Client: What surface does this nanobody cover on its target, the bacterial biotin carboxyl carrier protein of acetyl-CoA carboxylase?

Consultant: A proline-rich loop and neighbouring strands, with both nonpolar and charged side chains. Every structure and binding effect here comes from computation rather than experiment.

Client: These are the sequences, each numbered sequentially, without antibody numbering.

Target: MVVPEDEAAQNASLIKSPMVGTFYRSPTPDAPPFIQVGSIVQPDTIVCILEAMKVMNEIKAGLHGKVTEILAENASPVEFGQPLFRLGPV

Starting nanobody: EVQLVESGGGLVQAGGSLRLFCAASGFTVSGYYIAWLRQAPGKRREWVALIGAEGNTYYADSVKDRFTISRDNAKNTVSLQMNSLKPEDTAIYFCARMTGFDYDLWGQGTQVTVSS

Structure prediction before any mutation:
Amino acid sequence: MVVPEDEAAQNASLIKSPMVGTFYRSPTPDAPPFIQVGSIVQPDTIVCILEAMKVMNEIKAGLHGKVTEILAENASPVEFGQPLFRLGPV
Amino acid sequence: EVQLVESGGGLVQAGGSLRLFCAASGFTVSGYYIAWLRQAPGKRREWVALIGAEGNTYYADSVKDRFTISRDNAKNTVSLQMNSLKPEDTAIYFCARMTGFDYDLWGQGTQVTVSS
């Protein structure tokens, strides 16, 4: 099914987890979050850590946009494909 | 025998610079997140800087643009270049390794004293 370009952009307005793991908003327990509501991200912007089996994975936004919502809870497990952040127009 | 050993601390005048070194043995620094933290007398420990396994760097707001963390894989060291030092930077500086989202190895610390 072909989706019109502007609907495809709106449907891709989520940054989703590429893996099962534990979601962290910062690079260390003591550091501030990578991003917050209102942050502007580029596709290569690091937005969170997903930790699995003691390996920390820095997750890129993969999209350009302005963070409108944080959809996962810090220090909580997430599943493959689970929405982590919602983006809106800059 | 997994170890981190800090060096390079000392007395320096405000506005000066100092470079700290964190030497690792028993493991390769390039596979880990390595952090610098500091603790002034009577104060809680404070995170300063972090270098990730892929080389991304992160800084506390209080030191951003003055401190630079870097890694030398050939020497198996992480260093902290500290510029524009202030008396409030006076502390014992520790390097620490992370495994998962926790610090699991600490050095003994190196004293940095910034005189006014």
């Amino acid at each position: 099914m072909v989706v019109p370009e502007d609907e495809a952009a709106q449907n891709a307005s989520l940054i989703k987890s590429p893996m099962v793991g534990t979601f962290y908003r910062s690079p260390t327990p003591d550091a501030p979050p990578f991003i917050q509501v209102g942050s502007i991200v580029q596709p290569d912007t690091i937005v969170c850590i997903l930790e699995a089996m003691k390996v920390m994975n820095e997750i890129k936004a993969g999209l350009h946009g302005k963070v409108t919502e944080i959809l996962a809870e810090n220090a909580s497990p997430v599943e493959f494909g689970q929405p982590l952040f919602r983006l809106g127009p800059v | 025998e997994v170890q981190l050993v800090e060096s390079g601390g000392g007395l320096v005048q405000a506005g000066g610079s100092l470079r700290l070194f964190c030497a690792a043995s028993g493991f390769t620094v390039s596979g880990y997140y390595i952090a610098w933290l500091r603790q002034a007398p009577g104060k809680r420990r404070e995170w300063v800087a972090l270098i990730g396994a892929e080389g991304n760097t992160y800084y506390a707001d209080s030191v951003k643009d003055r401190f630079t963390i870097s890694r030398d894989n050939a020497k198996n060291t992480v260093s902290l270049q500290m510029n524009s030092l202030k008396p409030e930077d006076t502390a014992i500086y520790f390097c620490a390794r992370m495994t998962g989202f926790d610090y699991d190895l600490w050095g003994q610390g190196t004293q940095v004293t910034v005189s006014s």

Does p.Phe101Ile reduce the binder's affinity for the target?

Consultant: Yes, predicted affinity falls sharply. In CDR3, Phe101 lies against target Tyr24, Ser26, Pro27, Thr28, Pro29 and Met56. Isoleucine reaches only Tyr24, suggesting that this patch needs a broad ring. The starting design remains the parent sequence.

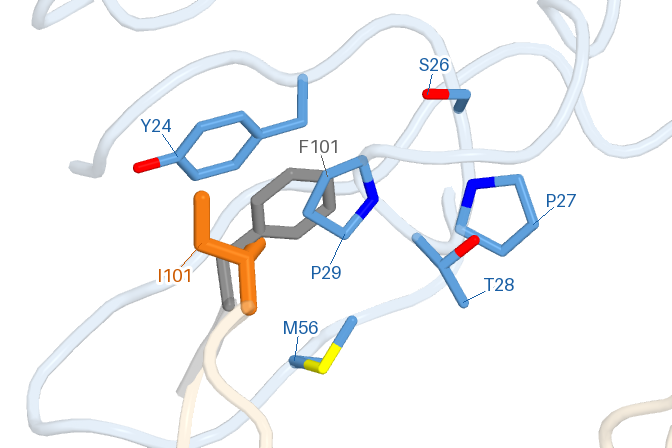
The p.Phe101Ile site by target Tyr24, Pro27 and Met56, with the old side chain gray, the new one orange and target residues blue. These views use one predicted model apiece and draw its polar contacts as dashes; the text counts only contacts that most of the models share.

Client: Should I expect p.Gly100Leu to boost binding?

Consultant: No, expect a decline. This CDR3 glycine forms a backbone-to-backbone hydrogen bond with target Lys54. Leucine touches Lys54 but loses the bond, while binder Tyr33 switches its hydrogen bond from target Glu58 to the Met56 backbone. A side chain probably disturbs the close approach of the two chains.

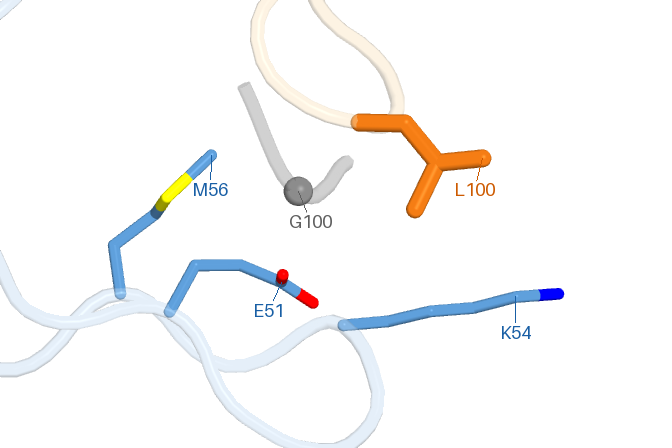
Mutation p.Gly100Leu near target Glu51, Lys54 and Met56.

Client: Is the p.Leu50Lys variant's binding stronger or weaker?

Consultant: Much weaker, by prediction. Leu50 in CDR2 rests on target Pro27 and Thr28. With lysine, the model finds no reliable arrangement of the complex, so there are no new contacts to read. Burying a charge against that largely nonpolar surface may be the cost.

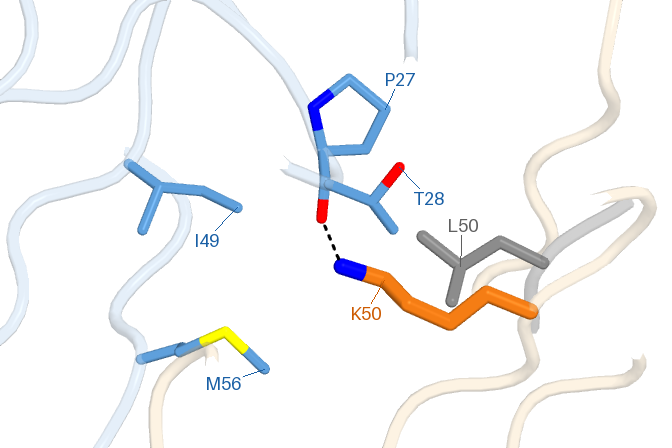
Mutation p.Leu50Lys near target Pro27 and Thr28.

Client: Characterise the effect of p.Tyr103Ile on binding.

Consultant: Strongly unfavourable in the model. Tyr103, in CDR3, hydrogen-bonds to target Asp30, which an isoleucine side chain cannot do. This variant cannot be placed dependably either, so blaming the lost bond is only an inference.

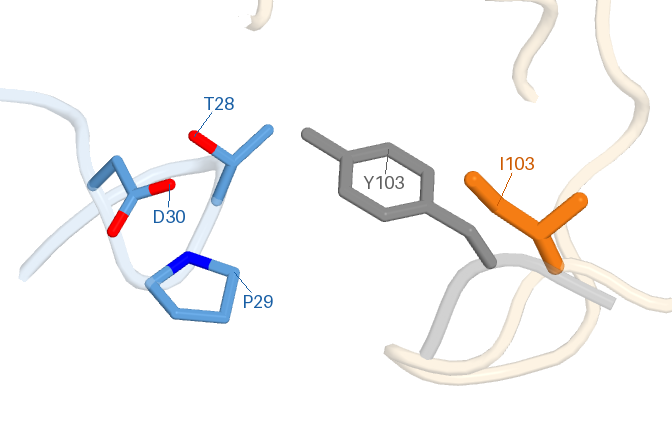
Mutation p.Tyr103Ile near target Thr28, Pro29 and Asp30.

Client: Is the p.Gly100Trp variant likely to gain or lose affinity?

Consultant: Likely to lose a great deal. Where glycine allows the backbone bond to target Lys54, tryptophan leaves the binding geometry unresolved. The largest side chain presumably has no room here.

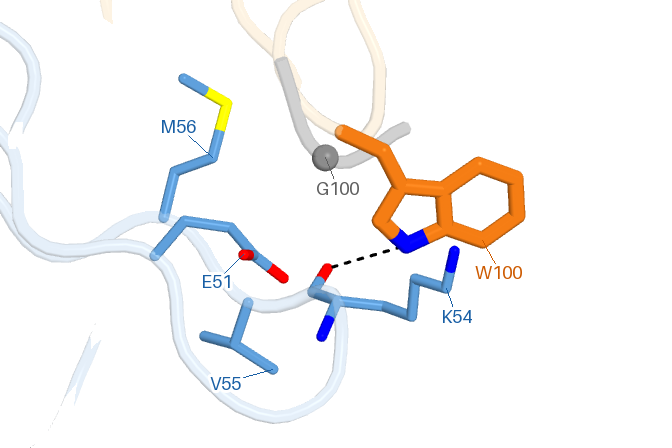
Mutation p.Gly100Trp near target Lys54, Val55 and Met56.

Client: Is p.Tyr103Phe a neutral change for binding?

Consultant: No, it is predicted to be detrimental. Without the hydroxyl, the bond to target Asp30 disappears and the ring settles against target Thr28. The harm is smaller than with isoleucine, so the ring probably has some value of its own.

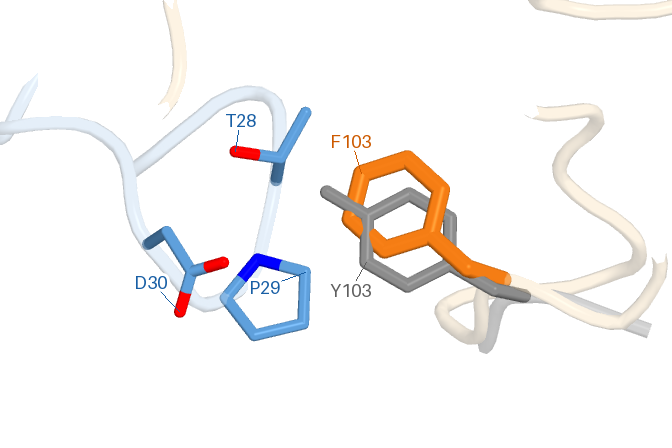
Mutation p.Tyr103Phe beside target Thr28 and Asp30.

Client: Does p.Leu50Ile/p.Tyr58Arg reduce affinity?

Consultant: Yes, modelled affinity decreases. In CDR2, Ile50 keeps leucine's contacts with target Pro27 and Thr28. Arg58 keeps tyrosine's contacts with target Pro27 and Phe34 but not its hydrogen bond to target Glu58, despite the complementary charge. That loss is a plausible cause, though the two mutations cannot be separated.

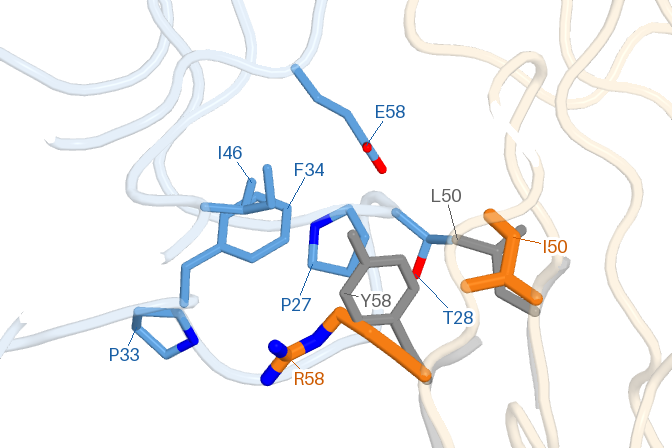
Mutations p.Leu50Ile/p.Tyr58Arg near target Pro27, Phe34 and Glu58.

Client: Should I expect a boost from p.Gly100Glu?

Consultant: No, a decline is expected. Glutamate could in principle pair with target Lys54, but it merely rests against it, and the backbone bond is lost again. Three quite different replacements fare worse, which suggests that glycine's small size or flexibility is what counts.

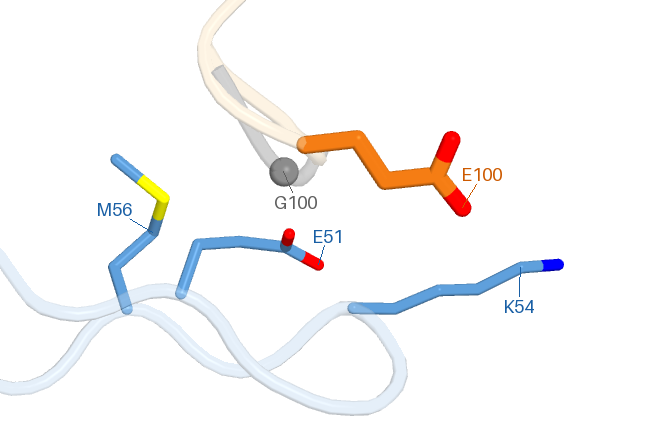
Mutation p.Gly100Glu near target Glu51 and Lys54.

Client: Stronger or weaker binding for p.Gly52Ser?

Consultant: Stronger, as computed. Gly52 in CDR2 has no lasting contact with the target, whereas serine hydrogen-bonds to target Glu58. Binder Tyr33 gives up its own bond to that carboxylate, so the small hydroxyl may be the better-placed donor. This design becomes the parent sequence.

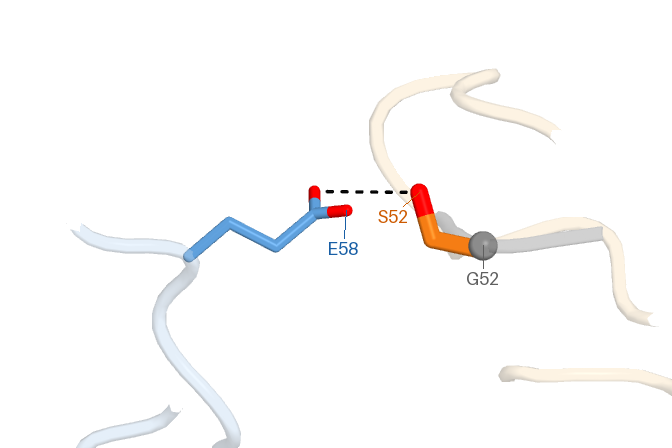
Mutation p.Gly52Ser beside target Glu58.

Client: How would you characterise p.Met98Leu/p.Phe101Tyr?

Consultant: Favourable: predicted binding improves. In CDR3, Leu98 keeps methionine's contact with target Thr28 but drops Met56. Tyr101 retains the ring's contacts except Pro27 and adds hydrogen bonds to the backbone of target Ser26 and Thr28. Those bonds could explain the gain, but neither mutation is assessed alone. Both join Ser52 in the parent sequence.

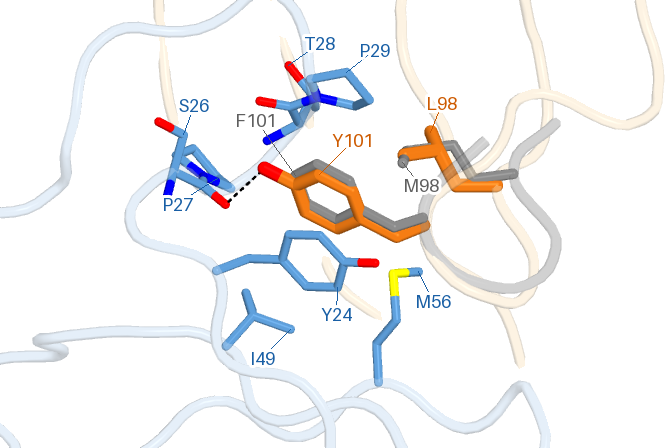
Mutations p.Met98Leu/p.Phe101Tyr near target Ser26, Thr28 and Met56.

Client: Would p.Leu50Phe/p.Tyr58Ile gain or lose affinity?

Consultant: It is likely to lose heavily. Phe50 still covers target Pro27 and Thr28, but Ile58 touches only target Phe34, giving up Pro27 and the bond to Glu58. Binder Ser52 loses its Glu58 bond too. New contacts from binder Trp47 and Tyr103 apparently do not compensate, and either mutation could contribute to the decline.

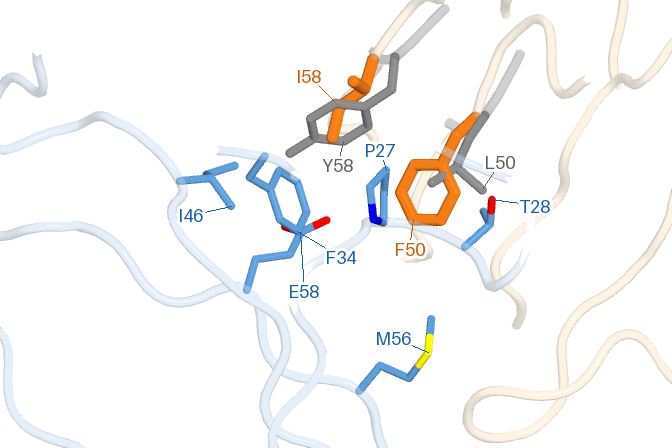
Mutations p.Leu50Phe/p.Tyr58Ile near target Pro27, Phe34 and Glu58.

Client: Is p.Tyr33Phe neutral as far as binding goes?

Consultant: No, the model finds it beneficial. In the parent sequence, this CDR1 tyrosine lies against target Ile49 and Met56 and no longer bonds to Glu58. Phenylalanine keeps both contacts and also touches Glu58, while binder Leu98 now reaches Met56. Shedding an unpartnered hydroxyl probably suits this nonpolar spot. Phe33 is carried forward.

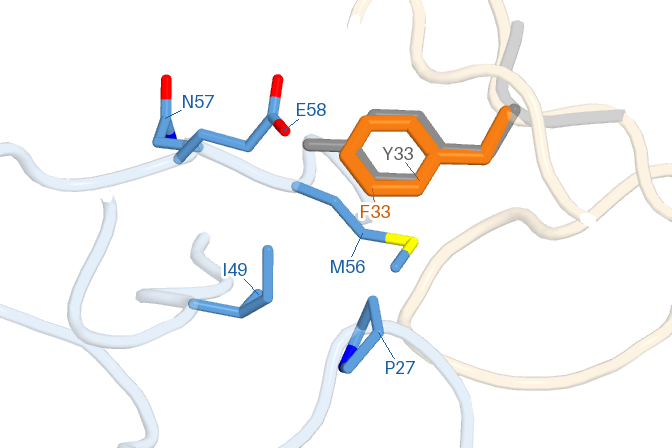
Mutation p.Tyr33Phe near target Ile49, Met56 and Glu58.

Client: Does p.Leu98Val/p.Tyr103Phe lower affinity?

Consultant: Yes, affinity is predicted to drop. The shorter Val98 keeps target Met56 but loses Thr28. Phe103 again trades target Asp30 for Thr28. Since that mutation is unfavourable alone in an earlier design, valine's share is uncertain.

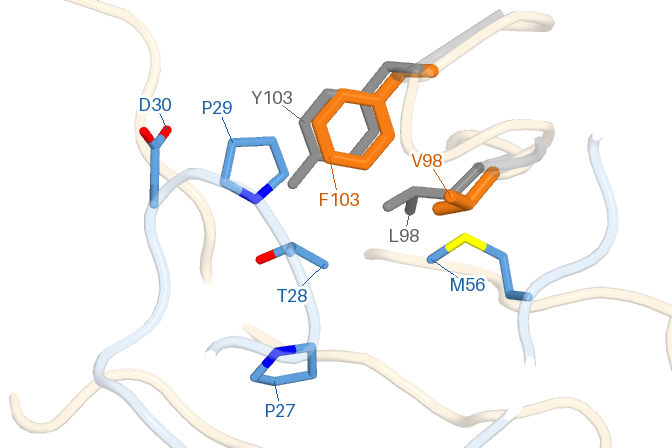
Mutations p.Leu98Val/p.Tyr103Phe near target Thr28, Asp30 and Met56.

Client: Should p.Leu98Asp boost binding?

Consultant: No, expect a steep decline. Aspartate keeps target Thr28 but loses Met56, and the binder shifts position. Its Thr99 and Gly100 come away from target Lys54, and Tyr101 loses the bond to target Ser26. A charge in this nonpolar spot seems to unsettle much of CDR3.

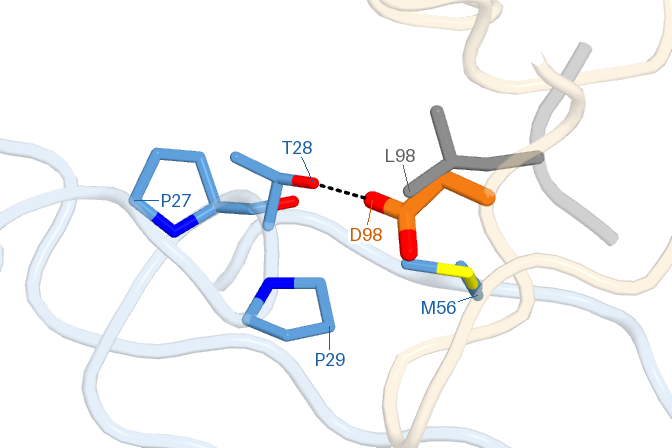
Mutation p.Leu98Asp near target Thr28 and Met56.

Client: Pick the word for p.Tyr103Asn binding: stronger or weaker?

Consultant: Weaker, and by a wide predicted margin. Asparagine still hydrogen-bonds to target Asp30 but lacks tyrosine's packing against it, although the binder's framework Leu37 now touches Asp30. Taken with isoleucine and phenylalanine, this suggests that the position needs both the ring and the hydroxyl.

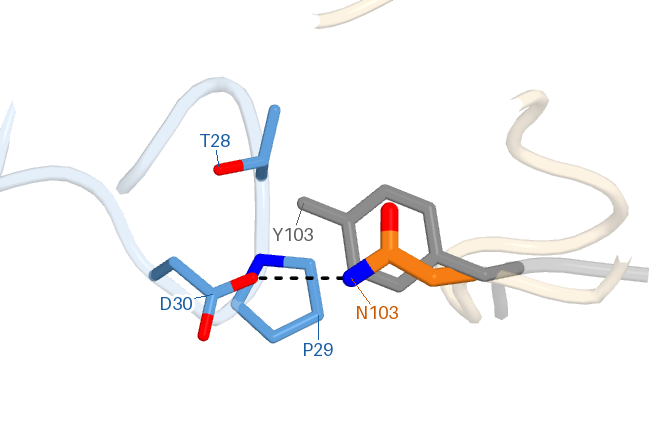
Mutation p.Tyr103Asn near target Pro29 and Asp30.

Client: Characterise the effect of p.Ser52Leu.

Consultant: Very unfavourable: computed binding suffers badly. Leucine presses against target Glu58 where serine offers a hydrogen bond, and binder Tyr58 loses its bond to Glu58 too. Nonpolar bulk probably crowds the carboxylate away from its partners.

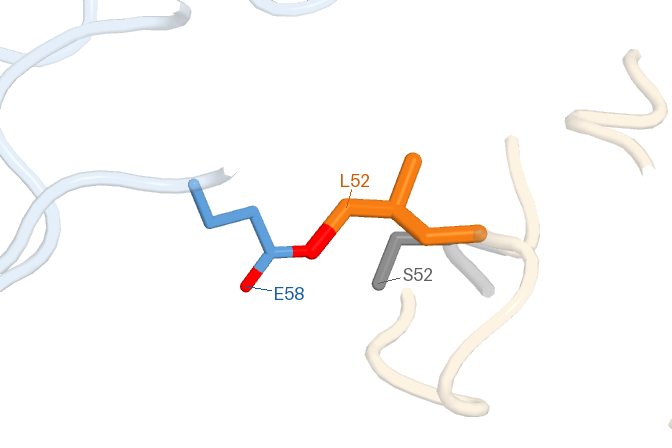
Mutation p.Ser52Leu beside target Glu58.

Client: Which design is best overall?

Consultant: The one carrying p.Tyr33Phe/p.Gly52Ser/p.Met98Leu/p.Phe101Tyr. It is predicted to bind far better than the starting nanobody, with a confidently modelled interface.

Its sequence is: EVQLVESGGGLVQAGGSLRLFCAASGFTVSGYFIAWLRQAPGKRREWVALISAEGNTYYADSVKDRFTISRDNAKNTVSLQMNSLKPEDTAIYFCARLTGYDYDLWGQGTQVTVSS

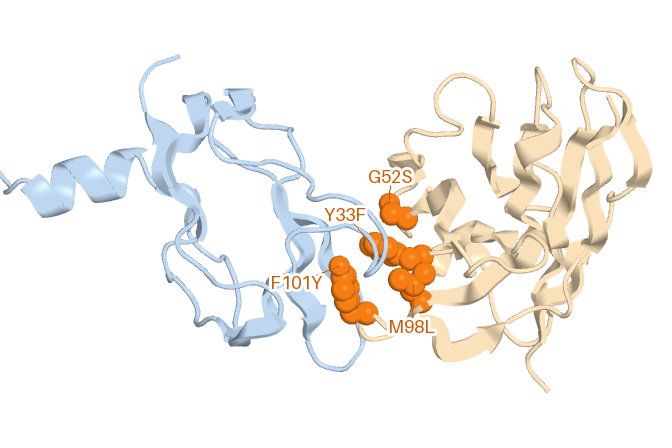
The final complex, with the target pale blue, the binder pale orange and the side chains that differ from the start as orange spheres.

Client: So what does this target want from a binder?

Consultant: The predictions favour aromatic rings along the target loop from Tyr24 to Asp30: binder Tyr101, which also bonds to the loop's backbone, and Tyr103, which bonds to Asp30. They favour nonpolar side chains over target Pro27, Thr28, Ile49 and Met56, supplied by binder Phe33, Leu50 and Leu98. Target Glu58 is served by neutral hydrogen-bond donors, binder Ser52, Asn56 and Tyr58, while binder Gly100 allows the backbone bond to target Lys54.

On the binder, they argue against a side chain at 100, charge at 50 or 98, nonpolar bulk at 52 and loss of the ring at 101 or 103. Replacing Tyr58 also looks risky, though that evidence comes only from paired mutations.